# Side-chain replacements in a minibinder against the toxin RelE

A methionine, set among leucines on a helix near the C-terminus, distinguished the site studied on the bacterial addiction module toxin RelE. The starting design was a 94-residue minibinder, and each mutant was made from, and compared with, the best design so far. All structures and binding outcomes were computed, and no measured affinity supported them.

Target sequence: MLTIAEVPEYIRRAEKLLTEAERREILDYLAANPKAGDIMEGTGGVRKLRWGRQSRGKSGGVRIIYYFHSDLMPLYLLTMFAKNERANLSRAERNELAGLVDMLVAAWLDR

Starting binder sequence: DDDDEDNEVTAAFLLKIRKYGRMKRAADKFKKKHKGKKARKAAKKLLADYAVKILFLDQRKGSDSLEELQKALEKELKKFKKNLKKIAKKYAKQ

Folding the sequences together gives this model.
Amino acid sequence: MLTIAEVPEYIRRAEKLLTEAERREILDYLAANPKAGDIMEGTGGVRKLRWGRQSRGKSGGVRIIYYFHSDLMPLYLLTMFAKNERANLSRAERNELAGLVDMLVAAWLDR
Amino acid sequence: DDDDEDNEVTAAFLLKIRKYGRMKRAADKFKKKHKGKKARKAAKKLLADYAVKILFLDQRKGSDSLEELQKALEKELKKFKKNLKKIAKKYAKQ
Repeated sequence: MLTIAEVPEYIRRAEKLLTEAERREILDYLAANPKAGDIMEGTGGVRKLRWGRQSRGKSGGVRIIYYFHSDLMPLYLLTMFAKNERANLSRAERNELAGLVDMLVAAWLDR
Repeated sequence: DDDDEDNEVTAAFLLKIRKYGRMKRAADKFKKKHKGKKARKAAKKLLADYAVKILFLDQRKGSDSLEELQKALEKELKKFKKNLKKIAKKYAKQ
């Protein structure tokens, strides 16, 4: 069973944007499909999952940013946003994120 | 399918990425000045510890504002730089 860890940024966003039932659906889905999100170029494997709410008309969905390495460490839910609450990463910032997740892997797997 | 979504995060998460970047650059400068394997390994370990600290920094305990998060992140950067200086002193042969 894959362990999923929610960092505080994700929790804050999820509490603002989703019901508890929707939060559970995401957890169940990612536990079964950890590679479903598309890899963000230059980030060392950070993924973006579009979580659609099509049955809700014009509300649109959210984007879930997460990192999955392997079953040897938790899948990390990093942040979440709706379309109107976003900031772009430059190439340099994507490389910095890649370094950050490399250190997360080292903290778990090099011990 | 929105156009510019592939490189997007939140403003709060971007602040964390940028602060990690400053720590990484300080560690890179440290490694240029200190060629010893022990000092470099200690600096890498310190950077890994702070990467985890940044990810789990919880701004909710003080305020939801980005200003409070920036203040907390700057405090962590100052601690990180202070600890790099301690590593330099520990492994300096003078």

## A to F at position 51

Relative to the starting design, A to F at position 51 was computed to be strongly negative for binding. The alanine, in the binder's second helix, had rested against target M103, whereas the mutant could not be placed on the target with confidence. The aromatic ring was probably too large for this close approach.

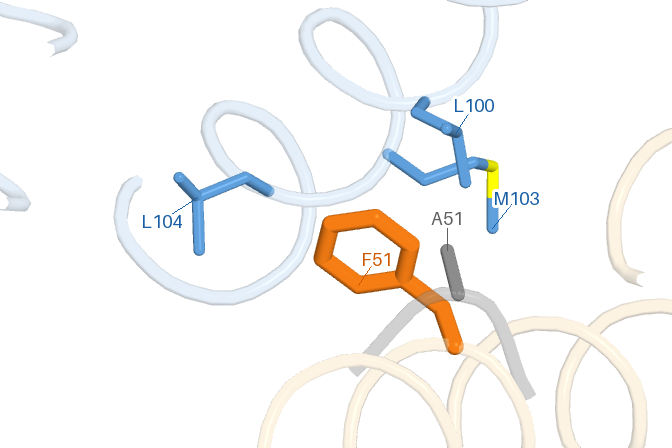
A to F at position 51 beside target L100, M103 and L104, with the old side chain gray, the new one orange and target residues blue. The close-ups each come from a single predicted structure, whose polar contacts are dashed; some don't hold up in repeat predictions, and the text doesn't count them.

## R to A at position 18, D to E at 58 and Q to E at 59

This mutant was classed as neutral for predicted affinity and was not retained. Alanine in the first helix gave up a salt bridge to target E93, which suggested that the pair was dispensable. In the loop after the second helix, binder E58 lay against target P8, while E59 took over its salt bridge to target R12.

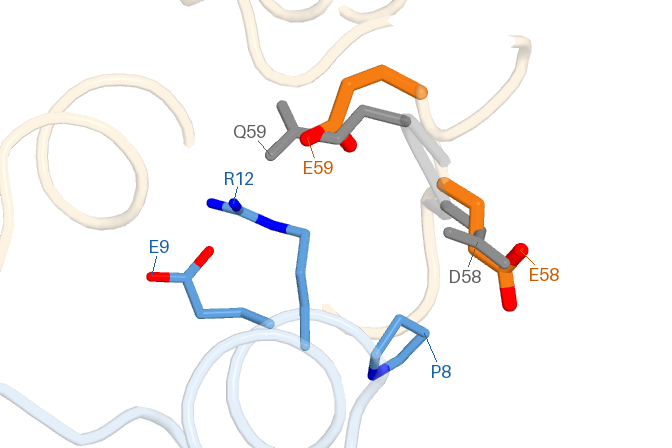
D to E at position 58 and Q to E at 59, with target P8, E9 and R12.

## R to K at position 25 and A to I at 51

The comparison with the starting design gave far worse predicted binding. Lysine failed to keep the arginine's salt bridge to target E96, and the binder's D6 lost its bridge to target K48. Isoleucine reached target L100 as well as M103. Crowding at position 51 would agree with the phenylalanine result, although the two replacements could not be separated.

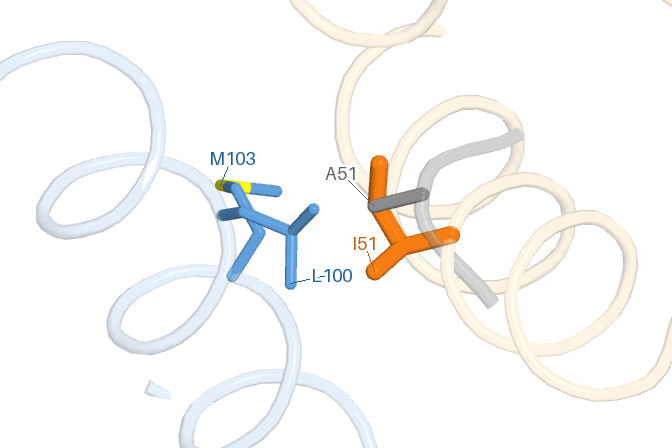
A to I at position 51, with target L100 and M103.

## N to S at position 7, K to R at 45 and A to L at 72

Introducing these replacements raised the predicted affinity, and all three were carried forward. In the binder's N-terminal loop, serine preserved the backbone hydrogen bond to target L89 but dropped the asparagine's contact with target R94. Binder R45, in the second helix, now grazed target A106, A107, D110 and R111, while position 72 in the third helix remained out of contact. These small changes did not clearly explain the gain.

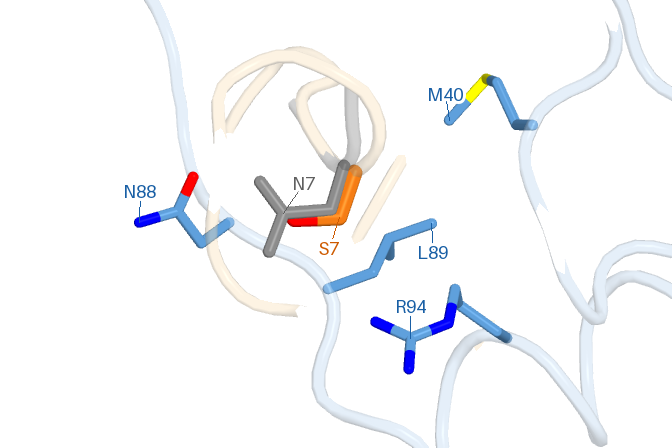
N to S at position 7, with target M40, N88, L89 and R94.

## E to M at position 5

With E to M at position 5, affinity was expected to hold steady, and the best design so far stood. Both residues hydrogen-bonded to target K48 through the backbone, which probably made the side chain at this loop position unimportant.

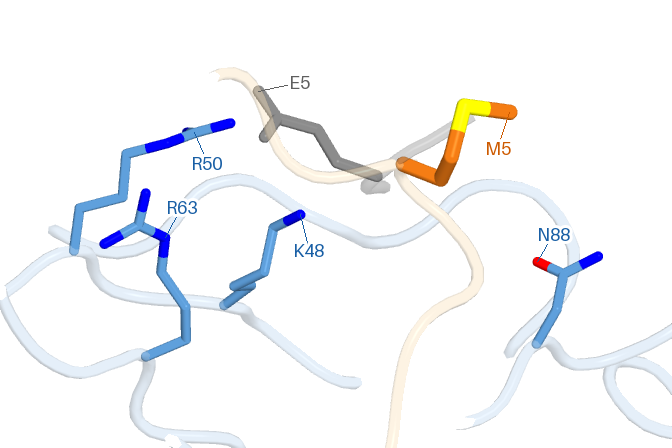
E to M at position 5, with target K48, R50, R63 and N88.

## I to D at position 17

The replacement of I by D at position 17 hurt predicted binding. Isoleucine in the first helix had nestled against target E96 and L97; aspartate made no lasting contact, and the binder adopted a different pose. A short carboxylate was presumably ill suited both to covering a leucine and to lying beside a glutamate.

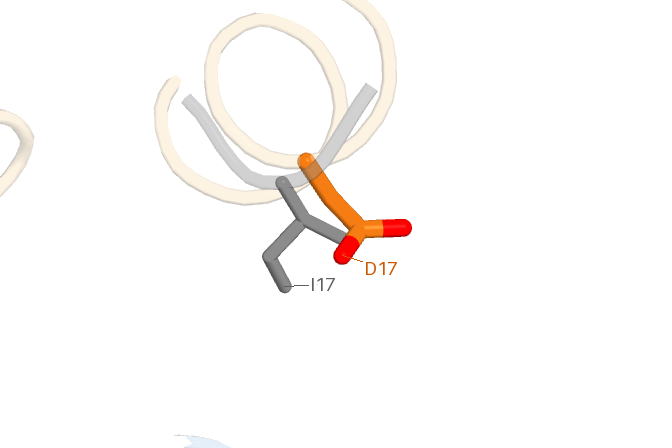
I to D at position 17, with the old binder laid onto the new pose and no target residue near enough to draw.

## D to A at position 6 and V to N at 52

Computed against the best design so far, this pair was strongly negative for binding. Alanine removed the loop's salt bridge to target K48. In the second helix, valine had brushed target L104 and A107, and asparagine brushed Y76 and L104 instead, while binder K44 lost contact with target M103. Either the missing bridge or a polar amide in nonpolar surroundings could have been responsible.

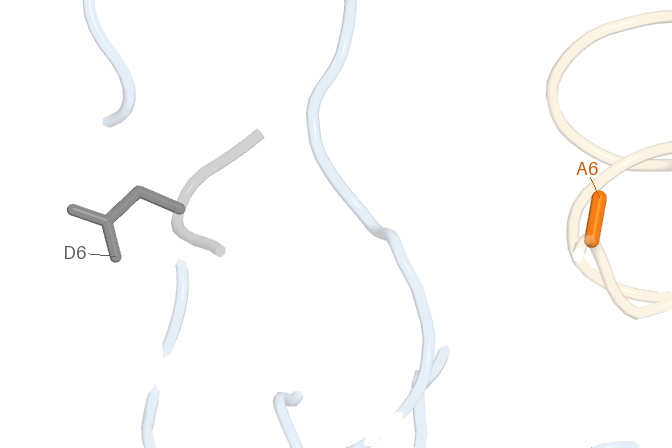
D to A at position 6, with the old binder laid onto the new pose and no target residue within drawing range.

## D to G at position 6, F to M at 13 and L to V at 57

The prediction classed this mutant as affinity-neutral, and it was set aside. Glycine also removed the salt bridge to target K48 but made a backbone hydrogen bond to it, so loss of the bridge alone seemed unlikely to explain the preceding decline. In the first helix, F13 had covered target L78, T79 and L97, whereas methionine retained only T79. New contacts from binder S7 to target R94 and binder Y20 to target G99 may have compensated. Loop position 57 skimmed target P8 with either side chain.

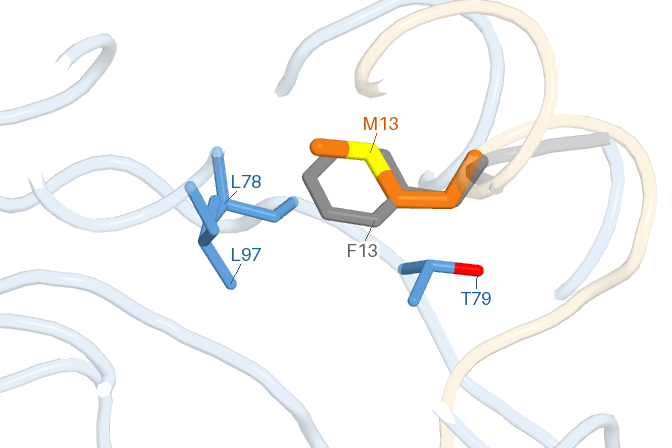
F to M at position 13, with target L78, T79 and L97.

## E to S at position 8

Set against the best design so far, E to S at position 8 gave better predicted binding and was adopted. Serine gave up a salt bridge to target R86, yet still lay against F81 and R86 and added a hydrogen bond to N88. Binder D3 also gained a salt bridge to target R50. A compact polar residue apparently fitted this stretch of loop better than a long charged one.

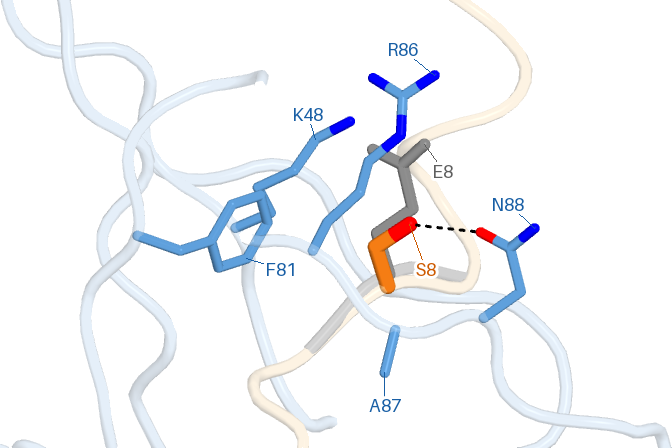
E to S at position 8, with target K48, F81, R86, A87 and N88.

## K to Y at position 44 and F to Q at 56

Introducing both replacements into the second helix increased the modelled affinity, and the mutant became the best design so far. Lysine had touched target M103 and formed a salt bridge with D110. Tyrosine covered both M103 and A106 and hydrogen-bonded to D110, a plausible match for a ring tipped with a hydroxyl. Glutamine only grazed target V7, P8 and Y76, where phenylalanine had fitted closely. Elsewhere, binder R45 no longer lay close to the like-charged target R111, and binder A51 reached target L104. Neither replacement could be credited alone.

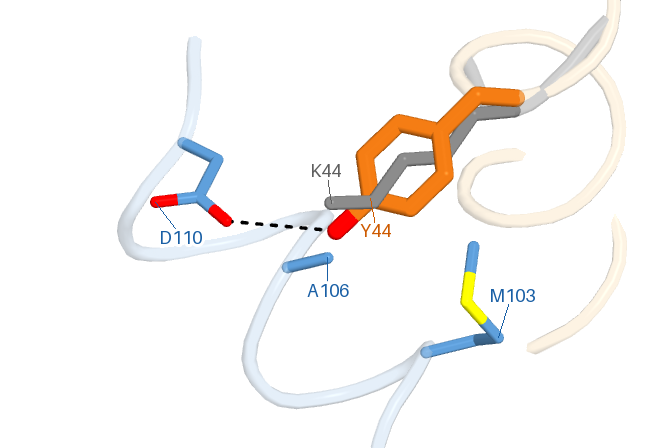
K to Y at position 44, with target M103, A106 and D110.

## S to T at position 7, L to D at 14 and Y to N at 20

A binder carrying these replacements was expected to lose much of its affinity, and no reliable pose emerged. Binder S7 had been backbone-bonded to target L89. In the first helix, L14 had leaned on target E93, and Y20 on L100 and M103. Placing an acid beside a glutamate and stripping aromatic cover from a nonpolar patch were both likely costs, although the individual effects remained unresolved.

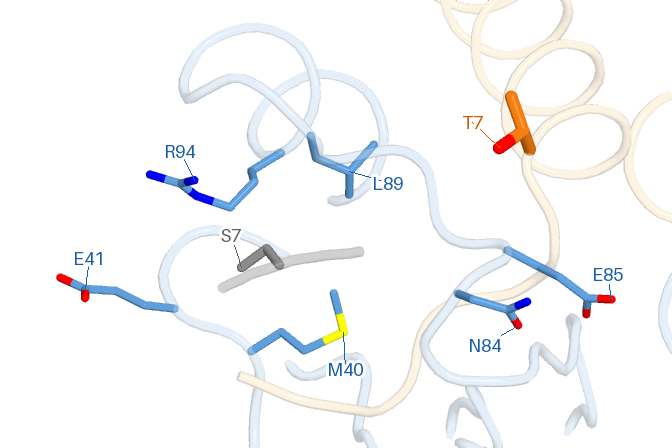
S to T at position 7, laid onto the earlier design's pose, with target M40, E41, L89 and R94.

## V to I at position 52

The replacement of V by I at position 52 left predicted binding essentially unchanged and was not kept. Isoleucine made firmer contact with target A107, and binder R45 engaged target D110 and R111. The position evidently tolerated a slightly larger nonpolar group without rewarding it.

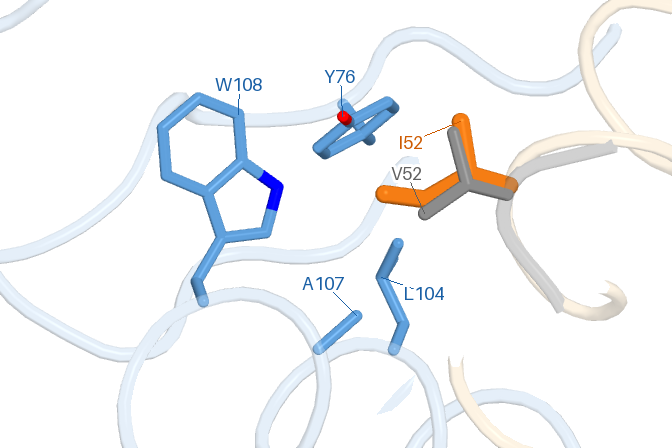
V to I at position 52, with target Y76, L104, A107 and W108.

## S to V at position 8 and V to L at 9

Relative to the best design so far, this pair was computed to be negative for binding. Valine at position 8 lost all the serine's contacts, including the hydrogen bond to target N88. Position 9 abandoned its backbone bond to target A87 and its contact with L89, meeting target R13 instead. Binder S7 and T10 also lost their hydrogen bonds, suggesting that the bulkier pair had dislodged the loop.

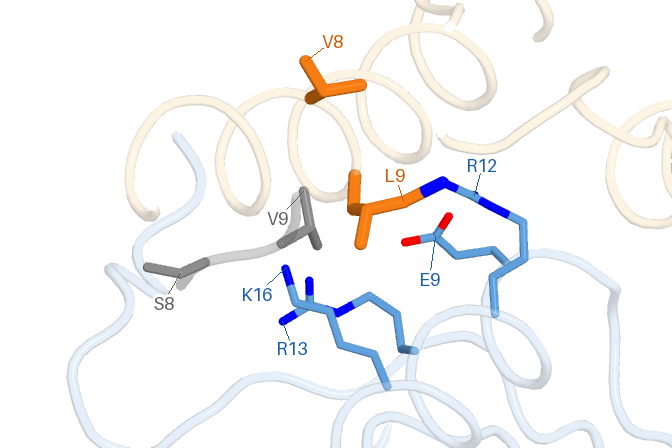
S to V at position 8 and V to L at 9, with the old binder laid onto the new pose near target E9, R12, R13 and K16.

## T to S at position 10 and R to P at 60

This mutant was classed as affinity-reducing in the prediction. Threonine had hydrogen-bonded to target E9 and T79 and rested against target R13; serine made only glancing contact with target E9 and F81. Binder S7 and S8 lost their hydrogen bonds too, so the threonine methyl may have helped to seat the loop. Proline, which lacks an amide hydrogen and restricts the chain, lost the backbone bond from loop position 60 to target R12 and could also have contributed.

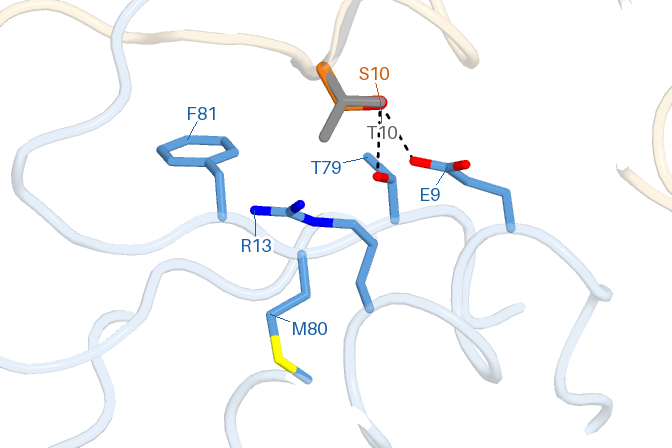
T to S at position 10, with target E9, R13, T79, M80 and F81.

## K to R at position 16, L to K at 55 and D to E at 64

Compared with the best design so far, predicted binding was far worse, and the model found no dependable placement. Binder K16, in the first helix, had merely brushed target E9, while loop residue D64 had formed salt bridges with target R12 and K16. Both of those replacements conserved charge. Binder L55, in the second helix, had sat against target L78, L100 and L104, so a charge among these leucines was the likeliest cause, though it was not tested alone.

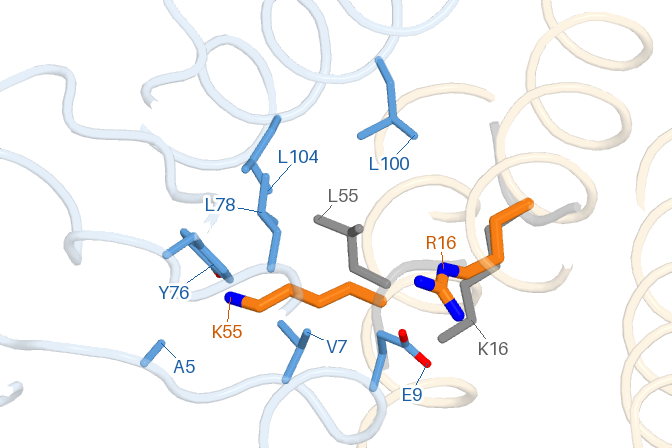
L to K at position 55 and K to R at 16, laid onto the earlier design's pose, with target E9, Y76, L78, L100 and L104.

## S to K at position 7

With S to K at position 7, affinity was expected to stay level, and the serine was retained. Lysine kept the backbone bond to target L89 and the contact with R94, despite bringing like charges together. The main chain probably mattered most here.

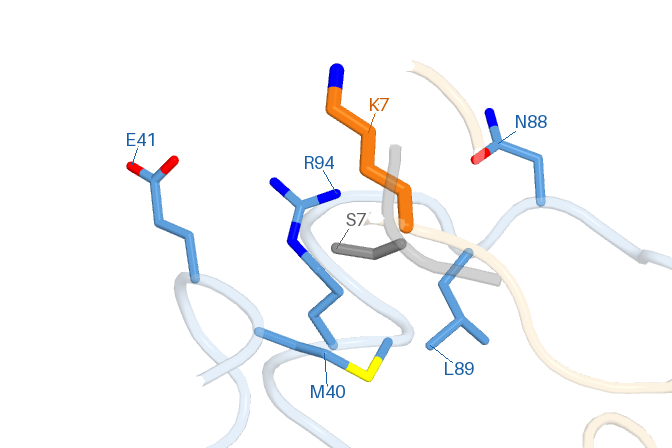
S to K at position 7, with target M40, E41, N88, L89 and R94.

## The best design and the preferences of the site

The best design overall combined N to S at position 7, E to S at 8, K to Y at 44, K to R at 45, F to Q at 56 and A to L at 72. Its interface was modelled with confidence, and its predicted binding was far better than that of the starting design.

Final binder sequence: DDDDEDSSVTAAFLLKIRKYGRMKRAADKFKKKHKGKKARKAAYRLLADYAVKILQLDQRKGSDSLEELQKLLEKELKKFKKNLKKIAKKYAKQ

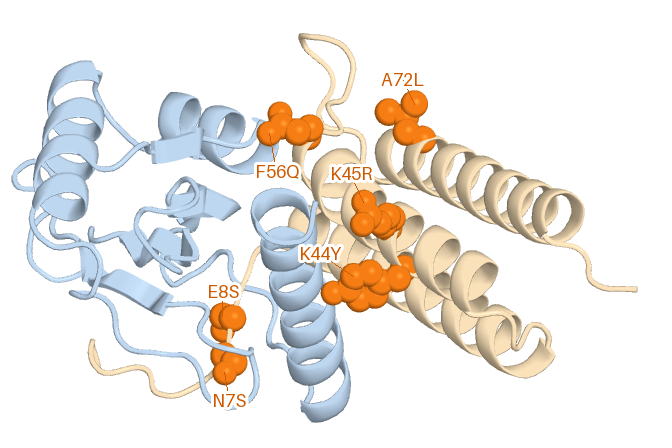
The whole final complex, with the target pale blue, the binder pale orange and side chains differing from the start as orange spheres.

The predictions favored nonpolar cover for target L78, L97, L100, M103 and L104, supplied by binder F13, I17, Y20, L47 and L55, with a small alanine at 51 and a tyrosine at 44 that also reached target D110. They favored an N-terminal loop held by backbone bonds from positions 7 and 9 to target L89 and A87, with serine at 8 and threonine at 10 providing further hydrogen bonds. Binder D58 and D64 complemented target R12, and binder R25 paired with target E96, although salt bridges from positions 6, 8 and 18 appeared expendable.

The clearest features to avoid, according to the predictions, were bulk at position 51 and an acid at 17. Evidence from combined replacements also argued against charged or polar substitutes at 14, 20, 52 and 55, larger nonpolar residues at 8 and 9, and serine at 10 together with proline at 60.